# Reading a Charged Helix: Nanobody Mutations Against ParG

An arginine on a helix of ParG stands in acidic company, with glutamate and aspartate side chains close by along the same surface. Any binder that settles here has to deal with both signs of charge at once, and with the small greasy patches between them. That target, ParG from Nostocales (possibly a single domain of it), is the subject of these notes, and the binder is a nanobody.

Target, ParG: MPCQNDGMAKPEDTVKLIIGKELKIRFKSLCVQAETDMSSVAKELIAAWCDEQERKIASGQPKKL

Starting nanobody: QVQLVESGGGLAQAGGSLRLSCAASGRSIRDYIMAWFRQPPGKEREFVAAGTGILGITYYADSVKGRFTISRDNAKNTVYLQMNSLKPEDTAVYYCAAKSYDGSRGYGDYAYWGQGTQVTVSS

Modelled complex:
């Protein structure tokens, strides 16, 4: 049961990333050109990085896959 | 729900090439990490390659780097595995798989799977 118990909608989980003004402007502009948004791109990058880190850890043990 | 159907498997000679296809329906593959796995005879299923939807980030098992290429065509809602320089060791049932970006599943844990397509490489 989704919770509305506090009388206020709960915010989605977020992360504040300090990436600097120039990179932020460049990132936003390219996201717009790609018809996407910064959150979607960042989510994809983070998920891919996490998967690759886990895979590297697992591949240090023979035949674990 | 996304449904995945592999095709393009068959018999190849060592040094040859095959291209596998994974047709997706129900949802756009843009929203998923798409991957290929394989299960060699008598062995556990193993990771082969994966690619992301928006950025096209790809990564590969060491055993196939430089020989296999994962790609996608969002307009056809289809993922491909181009397999070059085939070796008898590449003999396996190949599976297409998908998962969302919600972070709930580890690198080898995928939510949606095709039925598999057999690839046999003879020497």
């Amino acid at each position: 049961m989704p919770c509305q118990n506090d009388g206020m909608a709960k915010p989605e989980d977020t992360v504040k990333l300090i990436i600097g003004k120039e990179l932020k402007i460049r990132f936003k502009s390219l996201c717009v050109q790609a018809e996407t948004d910064m959150s979607s791109v960042a989510k994809e990058l983070i998920a891919a990085w996490c998967d690759e880190q886990e895979r590297k850890i697992a591949s240090g043990q023979p035949k674990k896959l | 729900q996304v449904q995945l159907v592999e095709s393009g498997g068959g018999l190849a000679q060592a040094g040859g090439s095959l291209r596998l296809s994974c047709a997706a329906s129900g949802r756009s593959i843009r929203d998923y990490i798409m991957a290929w796995f394989r299960q060699p005879p008598g062995k556990e299923r193993e990771f082969v390659a994966a690619g992301t939807g928006i950025l096209g980030i790809t990564y590969y098992a060491d055993s196939v780097k430089g020989r296999f290429t994962i790609s996608r065509d969002n307009a056809k809602n289809t993922v491909y595995l181009q397999m070059n320089s085939l070796k008898p060791e590449d003999t396996a049932v190949y599976y297409c798989a998908a998962k969302s970006y919600d972070g709930s599943r580890g690198y080898g844990d995928y939510a949606y799977w095709g039925q598999g397509t057999q690839v046999t490489v003879s020497s």

Residues are numbered sequentially along each chain, not by an antibody scheme. The arginine is Arg55 of the target; its acidic neighbors include Asp51, Glu52 and Glu54, while Glu44, Leu45 and Ala48 lie further back along the chain.

Every structure here is a model, and every change in binding is a computer's forecast that no experiment has checked. For the starting nanobody, the model doesn't settle on a way of docking, so its contacts can't be read with any trust.

Each mutant is compared with the template, meaning the best design so far. Try to guess each outcome before reading on.

## Gly53 to His with Lys99 to His

Gly53 lies in CDR2 and Lys99 in CDR3. The template has no dependable docked arrangement, so what either residue touches is unknown. The double mutant is predicted to bind more weakly, and the template stays. Its own docking is equally unsettled. One possible factor is charge: lysine is reliably positive and histidine mostly is not, which could matter beside an acidic surface. The pair can't be separated.

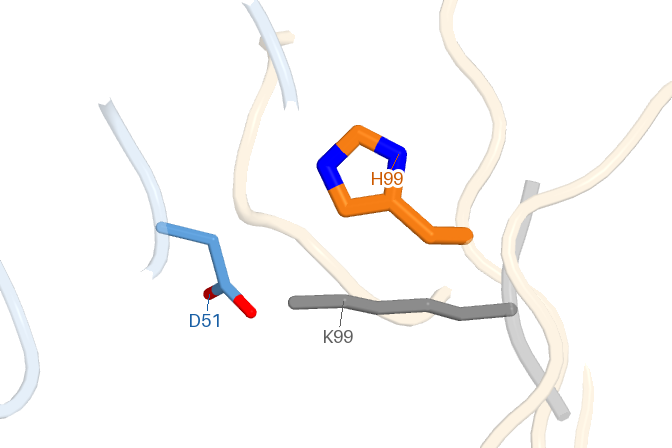
Lys99 to His in close-up, with the old side chain gray, the new one orange and target residue Asp51 blue. These views use one predicted model apiece and draw its polar contacts as dashes; the text goes by what most predictions agree on, which may be fewer bonds.

## Thr52 to Ser

Thr52 is in CDR2, and its contacts in the template are undefined. The mutation keeps the hydroxyl group and removes one methyl. This small trim is predicted to be damaging, so Thr52 is kept. The mutant has no reliable contacts either, but the lost methyl is the only chemical difference, and a little lost packing is a reasonable guess.

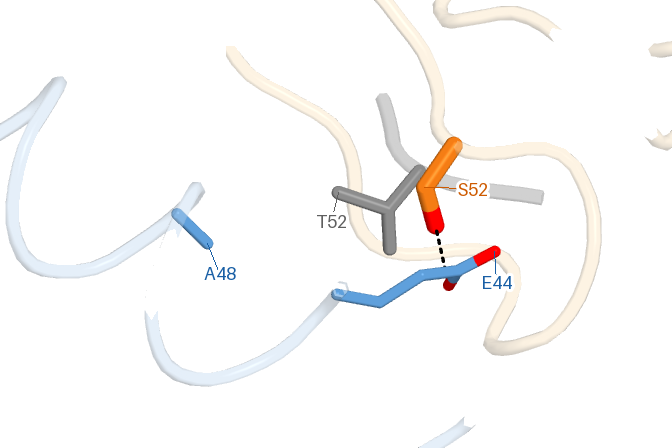
Thr52 to Ser in close-up, with target residues Glu44 and Ala48.

## Arg30 to Trp with Tyr59 to Gly

Here a CDR1 arginine becomes a large aromatic, while a CDR2 tyrosine loses its whole side chain. Neither old residue has a contact we can trust. The pair is predicted to be tolerated, with binding about level with the template, which is not replaced. The model offers no firm contacts for Trp30 or Gly59, so nothing explains the result. Two opposing effects could also cancel out.

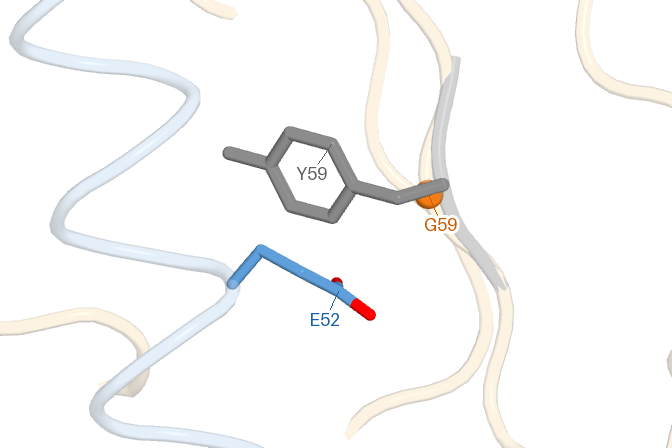
Tyr59 to Gly in close-up, the old binder laid onto the new pose, with target residue Glu52.

## Leu55 to Val

Leu55 sits in CDR2, again without a readable contact in the template. Valine is also nonpolar, but one carbon smaller. The mutant is predicted to bind about as well as the template, which remains in place. This time contacts do appear: Val55 packs against target Glu44 and Leu45, and its backbone hydrogen-bonds to Glu44. Keeping a nonpolar side chain probably explains the tolerance.

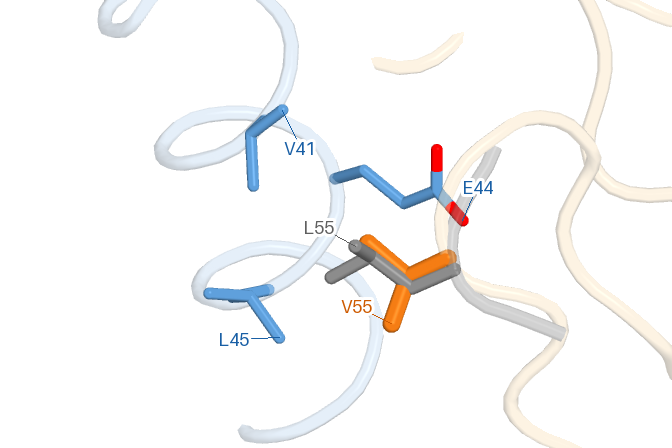
Leu55 to Val in close-up, with target residues Val41, Glu44 and Leu45.

## Thr52 to Arg with Ile57 to Pro and Tyr59 to Met

Three CDR2 residues change together, and none has a defined partner in the template. Thr52 gains bulk and charge, Ile57 becomes a rigid proline, and Tyr59 swaps its ring for a flexible chain. The triple mutant is predicted to be damaging and is dropped. No trustworthy contacts emerge, and the loss can't be assigned to any one mutation. Proline's restriction of the loop is one candidate among several.

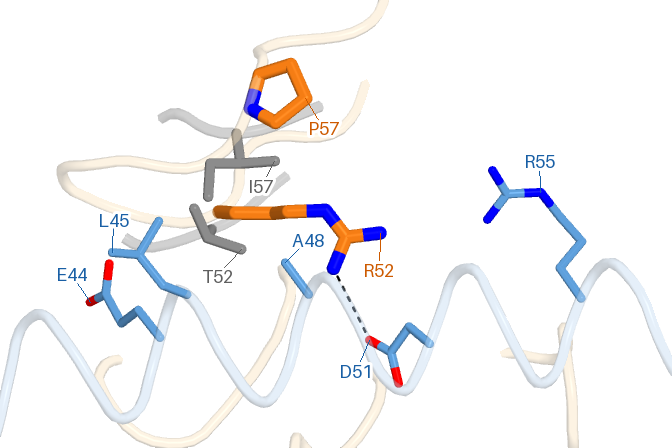
Thr52 to Arg and Ile57 to Pro in close-up, with target residues Glu44, Leu45, Ala48, Asp51 and Arg55.

## Leu55 to Asn

The same CDR2 leucine now becomes asparagine, similar in size but polar. Its contacts in the template are still unresolved. The prediction is weaker binding, and Leu55 stays. Asn55 has no dependable contacts. Set beside the tolerated valine, the result suggests that losing nonpolar character costs more here than losing a little size.

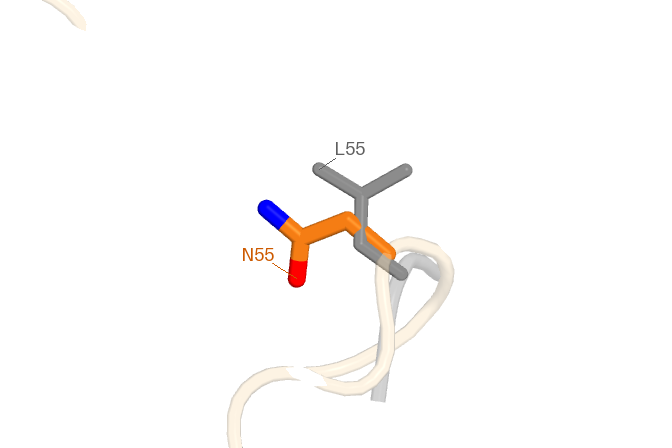
Leu55 to Asn in close-up, the old binder laid onto the new pose, with no target residue close enough to be drawn.

## Ile54 to Arg with Tyr59 to Asp and Gly108 to Leu

Two CDR2 residues and one in CDR3 change at once, all without defined contacts in the template. The triple mutant is predicted to be hugely advantageous, and all three mutations carry forward. Now the interface can be read. Asp59 forms a salt bridge with target Arg55 and packs on Arg55 and Glu52, although its negative charge also sits near that of Glu52. Arg54 hydrogen-bonds to Glu44 through its backbone, and Leu108 has no steady contact. The Asp59 salt bridge is the most obvious new attraction, but this mutant alone can't prove that it drives the gain.

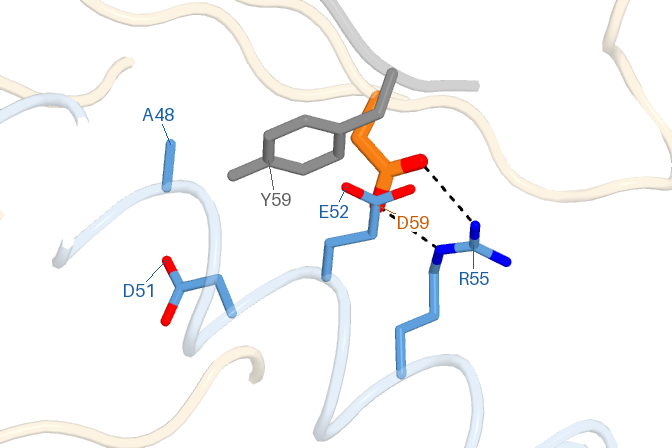
Tyr59 to Asp in close-up, with target residues Ala48, Asp51, Glu52 and Arg55.

## Leu55 to Glu with Arg105 to Lys and Tyr107 to Leu

In the new template, Leu55 packs on Val41, Glu44 and Leu45, with a backbone hydrogen bond to Glu44. In CDR3, Arg105 only grazes Asp51, whereas Tyr107 packs on Asp51, Glu54, Arg55 and Ala58 and hydrogen-bonds to Glu54 through its backbone. The triple mutant is predicted to be severely damaging, and the template stands. The docked arrangement is no longer dependable. Placing Glu55 near target Glu44 invites repulsion, but the three effects remain tangled.

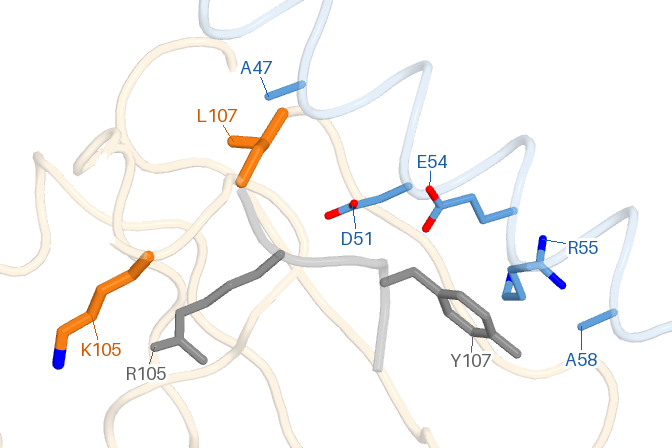
Tyr107 to Leu and Arg105 to Lys in close-up, the variant laid onto the earlier design's pose, with target residues Ala47, Asp51, Glu54, Arg55 and Ala58.

## Tyr101 to Met

Tyr101, in CDR3, packs on target Lys43 and Glu44. Methionine trades the aromatic ring for a slimmer, flexible chain. The mutant is predicted to bind more tightly, so Met101 joins the template. Yet its contacts shrink to packing on Glu44 alone. The contact list doesn't explain the gain; an easier fit for the slimmer side chain is only a possibility.

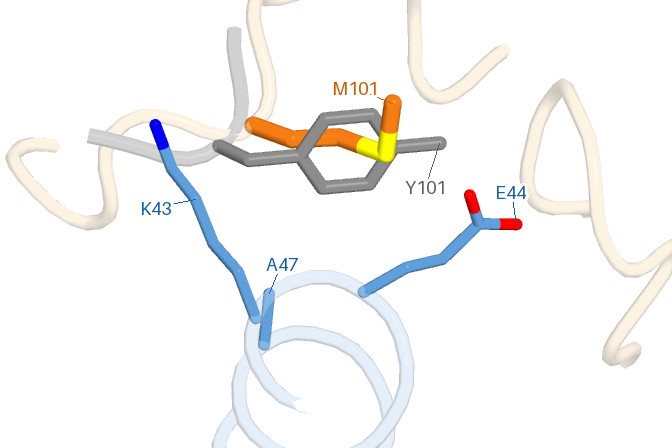
Tyr101 to Met in close-up, with target residues Lys43, Glu44 and Ala47.

## Arg105 to His

Arg105 makes only light contact with Asp51. Histidine is shorter and much less reliably positive. On its own, this mutation is predicted to weaken binding, and Arg105 is retained. His105 keeps the same faint touch on Asp51, so the contacts don't account for the loss. Reduced positive charge near an acidic surface may contribute.

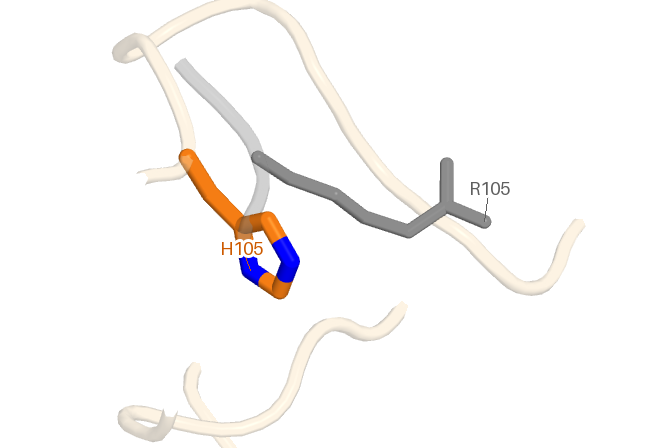
Arg105 to His in close-up, with no target residue close enough to be drawn.

## Gly53 to Arg with Leu55 to Glu and Tyr110 to Trp

Gly53 brushes Glu44, Leu55 packs on Val41, Glu44 and Leu45 while its backbone bonds to Glu44, and Tyr110 in CDR3 lightly meets Asp51. All three change. The mutant is predicted to bind far more weakly and is set aside. No reliable interface survives. Glu55 again brings negative charge toward Glu44, a plausible problem, though the other two mutations may share the blame.

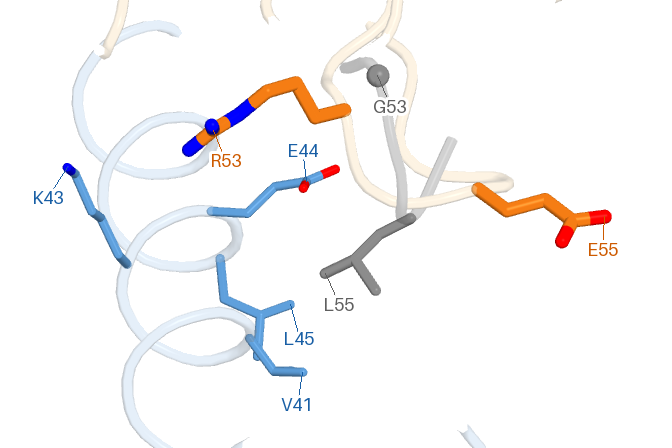
Leu55 to Glu and Gly53 to Arg in close-up, the variant laid onto the earlier design's pose, with target residues Val41, Lys43, Glu44 and Leu45.

## Arg54 to Ile with Asp59 to Tyr

This pair returns two CDR2 positions to their starting residues. Arg54 offers a backbone hydrogen bond to Glu44; Asp59 holds its salt bridge with Arg55 and packs on Arg55 and Glu52. Reverting both is predicted to be severely damaging, so both stay as they are. Ile54 keeps the backbone bond and adds packing on Glu44, while Tyr59 packs on Ala48 and Asp51 and hydrogen-bonds to Asp51. These new contacts evidently don't compensate in the model, perhaps because the attraction to Arg55 is gone.

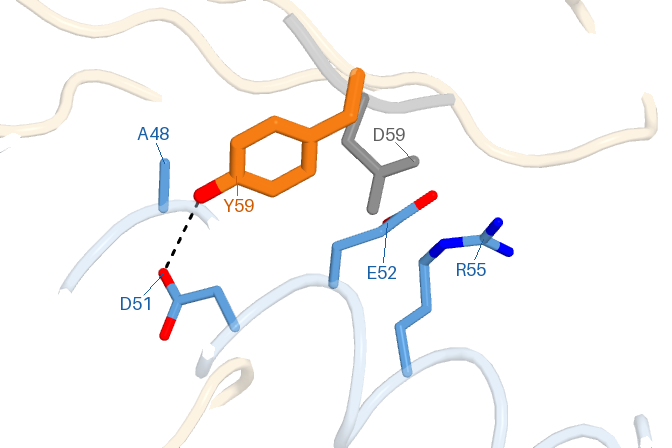
Asp59 to Tyr in close-up, with target residues Ala48, Asp51, Glu52 and Arg55.

## Gly53 to Pro with Met101 to Arg

Gly53 barely reaches Glu44, and Met101 packs on that same glutamate. The mutations put a rigid ring at one position and a positive charge at the other. Together they are predicted to be advantageous, and both enter the template. Pro53 now packs on Glu44, and Arg101 forms a salt bridge with it. Opposite charges make a sensible partial explanation, but the two contributions aren't yet separated.

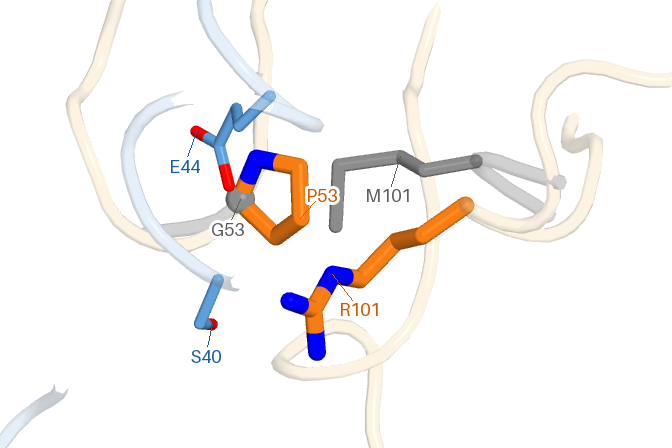
Met101 to Arg and Gly53 to Pro in close-up, with target residues Ser40 and Glu44.

## Asp59 to Tyr

Here the Asp59 reversion is tested alone. The residue being removed supplies the salt bridge to Arg55 and packing on Glu52 and Arg55. The mutant is predicted to bind far more weakly, and Asp59 stays. No dependable pose remains. Because nothing else changes, the loss belongs to this position: tyrosine can't replace the negative charge that pairs with Arg55.

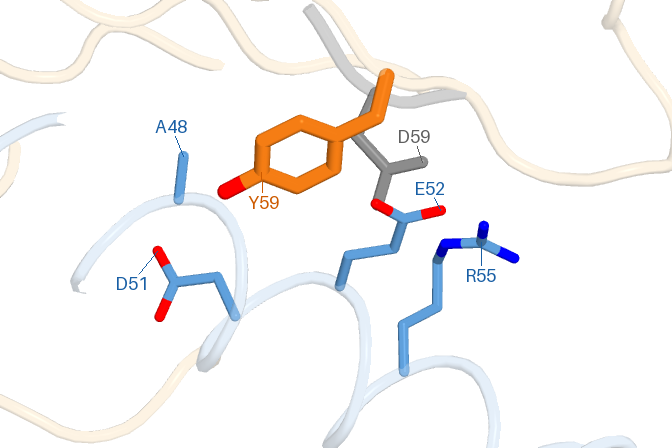
Asp59 to Tyr in close-up, the variant laid onto the earlier design's pose, with target residues Ala48, Asp51, Glu52 and Arg55.

## Ile57 to Glu with Gly106 to Ala

Ile57 packs on target Leu45 and Ala48, a nonpolar patch. Gly106, in CDR3, lies lightly against Asp51 and Glu54. The double mutant is predicted to be severely damaging and goes no further. Its contacts can't be trusted. A charged glutamate is a poor match for the patch under Ile57, though the added methyl at position 106 could also matter.

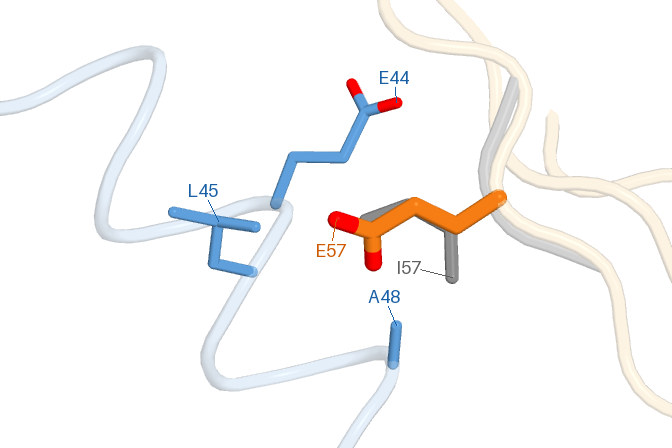
Ile57 to Glu in close-up, the variant laid onto the earlier design's pose, with target residues Glu44, Leu45 and Ala48.

## Ile33 to Thr with Ser104 to Asn

Ile33, in CDR1, makes slight contact with Asp51, and Ser104, in CDR3, has no steady partner. Both become different polar residues. Binding is predicted to weaken, and the template is unchanged. Thr33 loses its contact, while Asn104 gains a faint one with Ala47 and Asp51. Elsewhere, the binder's Tyr60 gains a backbone hydrogen bond to Arg55, but Arg101 loses its salt bridge with Glu44. That lost charge pairing may outweigh the gains.

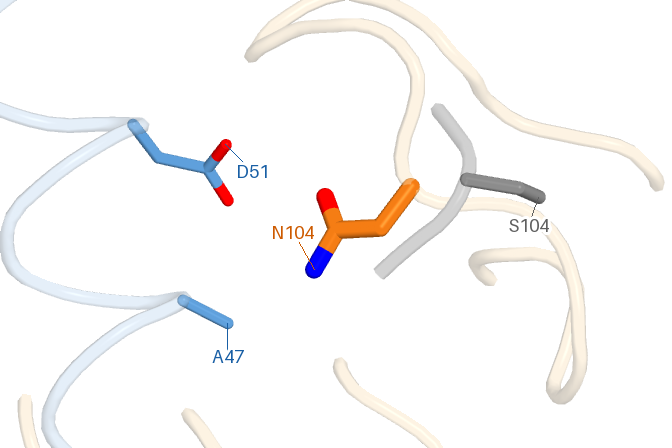
Ser104 to Asn in close-up, with target residues Ala47 and Asp51.

## Arg101 to Lys with Asp102 to Gly and Gly106 to Asp

Arg101 is salt-bridged to Glu44, Asp102 grazes Lys43, and Gly106 lies near Asp51 and Glu54. The triple mutant is predicted to be severely damaging; none of its mutations is kept. The model no longer gives a reliable interface. Lysine preserves the positive charge at 101, so attention turns to Asp106, which adds a negative charge near two acids. That remains a suspicion, not an isolated cause.

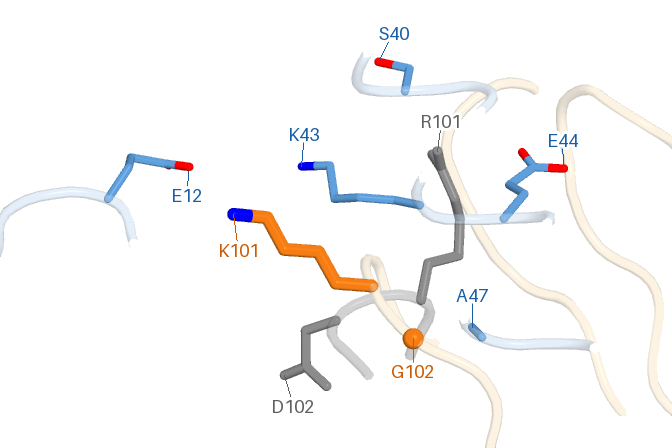
Arg101 to Lys and Asp102 to Gly in close-up, with target residues Glu12, Ser40, Lys43, Glu44 and Ala47.

## Leu55 to Ser with Arg101 to Lys and Tyr107 to Glu

Three established contacts change here: Leu55's packing on Val41, Glu44 and Leu45, Arg101's salt bridge with Glu44, and Tyr107's packing on Asp51, Glu54, Arg55 and Ala58. Leu55 and Tyr107 also supply backbone hydrogen bonds, to Glu44 and Glu54 respectively. The mutant is predicted to bind far more weakly, leaving the template intact. No contacts can be assigned with confidence. Glu107 would face acidic neighbors without tyrosine's ring, a likely penalty, but not one this combination isolates.

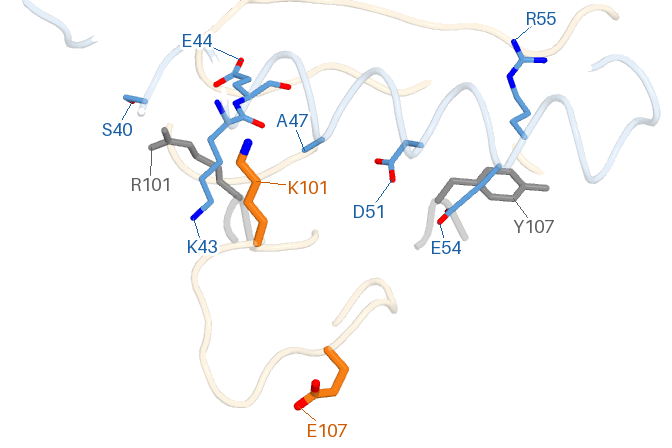
Tyr107 to Glu and Arg101 to Lys in close-up, the variant laid onto the earlier design's pose, with target residues Ser40, Lys43, Glu44, Ala47, Asp51, Glu54 and Arg55.

## Pro53 to Gly

Pro53 packs on Glu44, and this mutation removes its ring while leaving Arg101 in place. The mutant is predicted to bind more weakly, so Pro53 is kept. Gly53 only skims Glu44. As a single mutation, it shows that proline itself helps in this template, probably through the added packing.

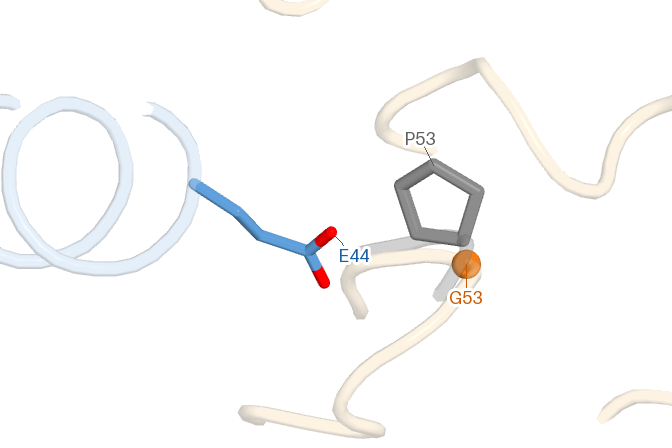
Pro53 to Gly in close-up, with target residue Glu44.

## The best design and what ParG wants

The best design carries Pro53, Arg54, Asp59, Arg101 and Leu108. It is predicted to bind far more tightly than the starting nanobody, through an interface the model holds with moderate confidence.

Final nanobody: QVQLVESGGGLAQAGGSLRLSCAASGRSIRDYIMAWFRQPPGKEREFVAAGTPRLGITDYADSVKGRFTISRDNAKNTVYLQMNSLKPEDTAVYYCAAKSRDGSRGYLDYAYWGQGTQVTVSS

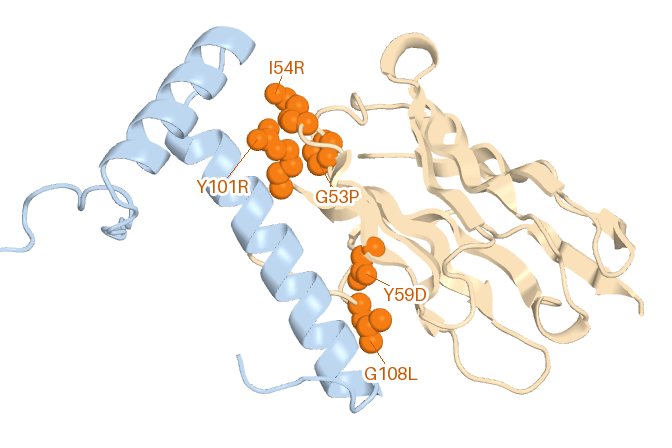
The whole final complex, with the target pale blue, the binder pale orange and the side chains that differ from the start shown as orange spheres.

The predictions favor a binder that matches charge along the helix and keeps nonpolar side chains between the charged points. Position 59 has the clearest lesson: it needs a negative side chain to pair with target Arg55, and tyrosine there is predicted to be very costly.

Position 55 should stay nonpolar. Leucine and valine score alike in the starting design, asparagine is predicted to be worse, and serine and glutamate appear only in combinations that fail badly. Position 57 probably wants a nonpolar residue over Leu45 and Ala48, although its proline and glutamate variants both came with other changes.

Around Glu44, the predictions favor Pro53 over glycine and Thr52 over serine. In the final model, Thr52 packs on Glu44 and hydrogen-bonds to it. A positive residue at 101 suits this glutamate, but arginine's share of the gain is never separated from proline's, and lysine is never tested alone.

Over the acidic stretch, Lys99 pairs with Asp51, and Arg105 is predicted to be better than histidine. Tyr107 packs broadly there; its replacements fail only in company, so its importance is likely but unproven. The credit due to Arg54 and Leu108 is equally open, and Leu108 showed no steady contact when it was introduced.

Two framework residues, never varied here, also meet the target: Asp62 pairs with Arg55 and hydrogen-bonds to Gln61, and Phe47 packs on Arg55. The main things to avoid are losing the negative charge opposite Arg55, putting polar groups over the nonpolar patches and, more tentatively, adding negative charge beside Glu44, Asp51 or Glu54.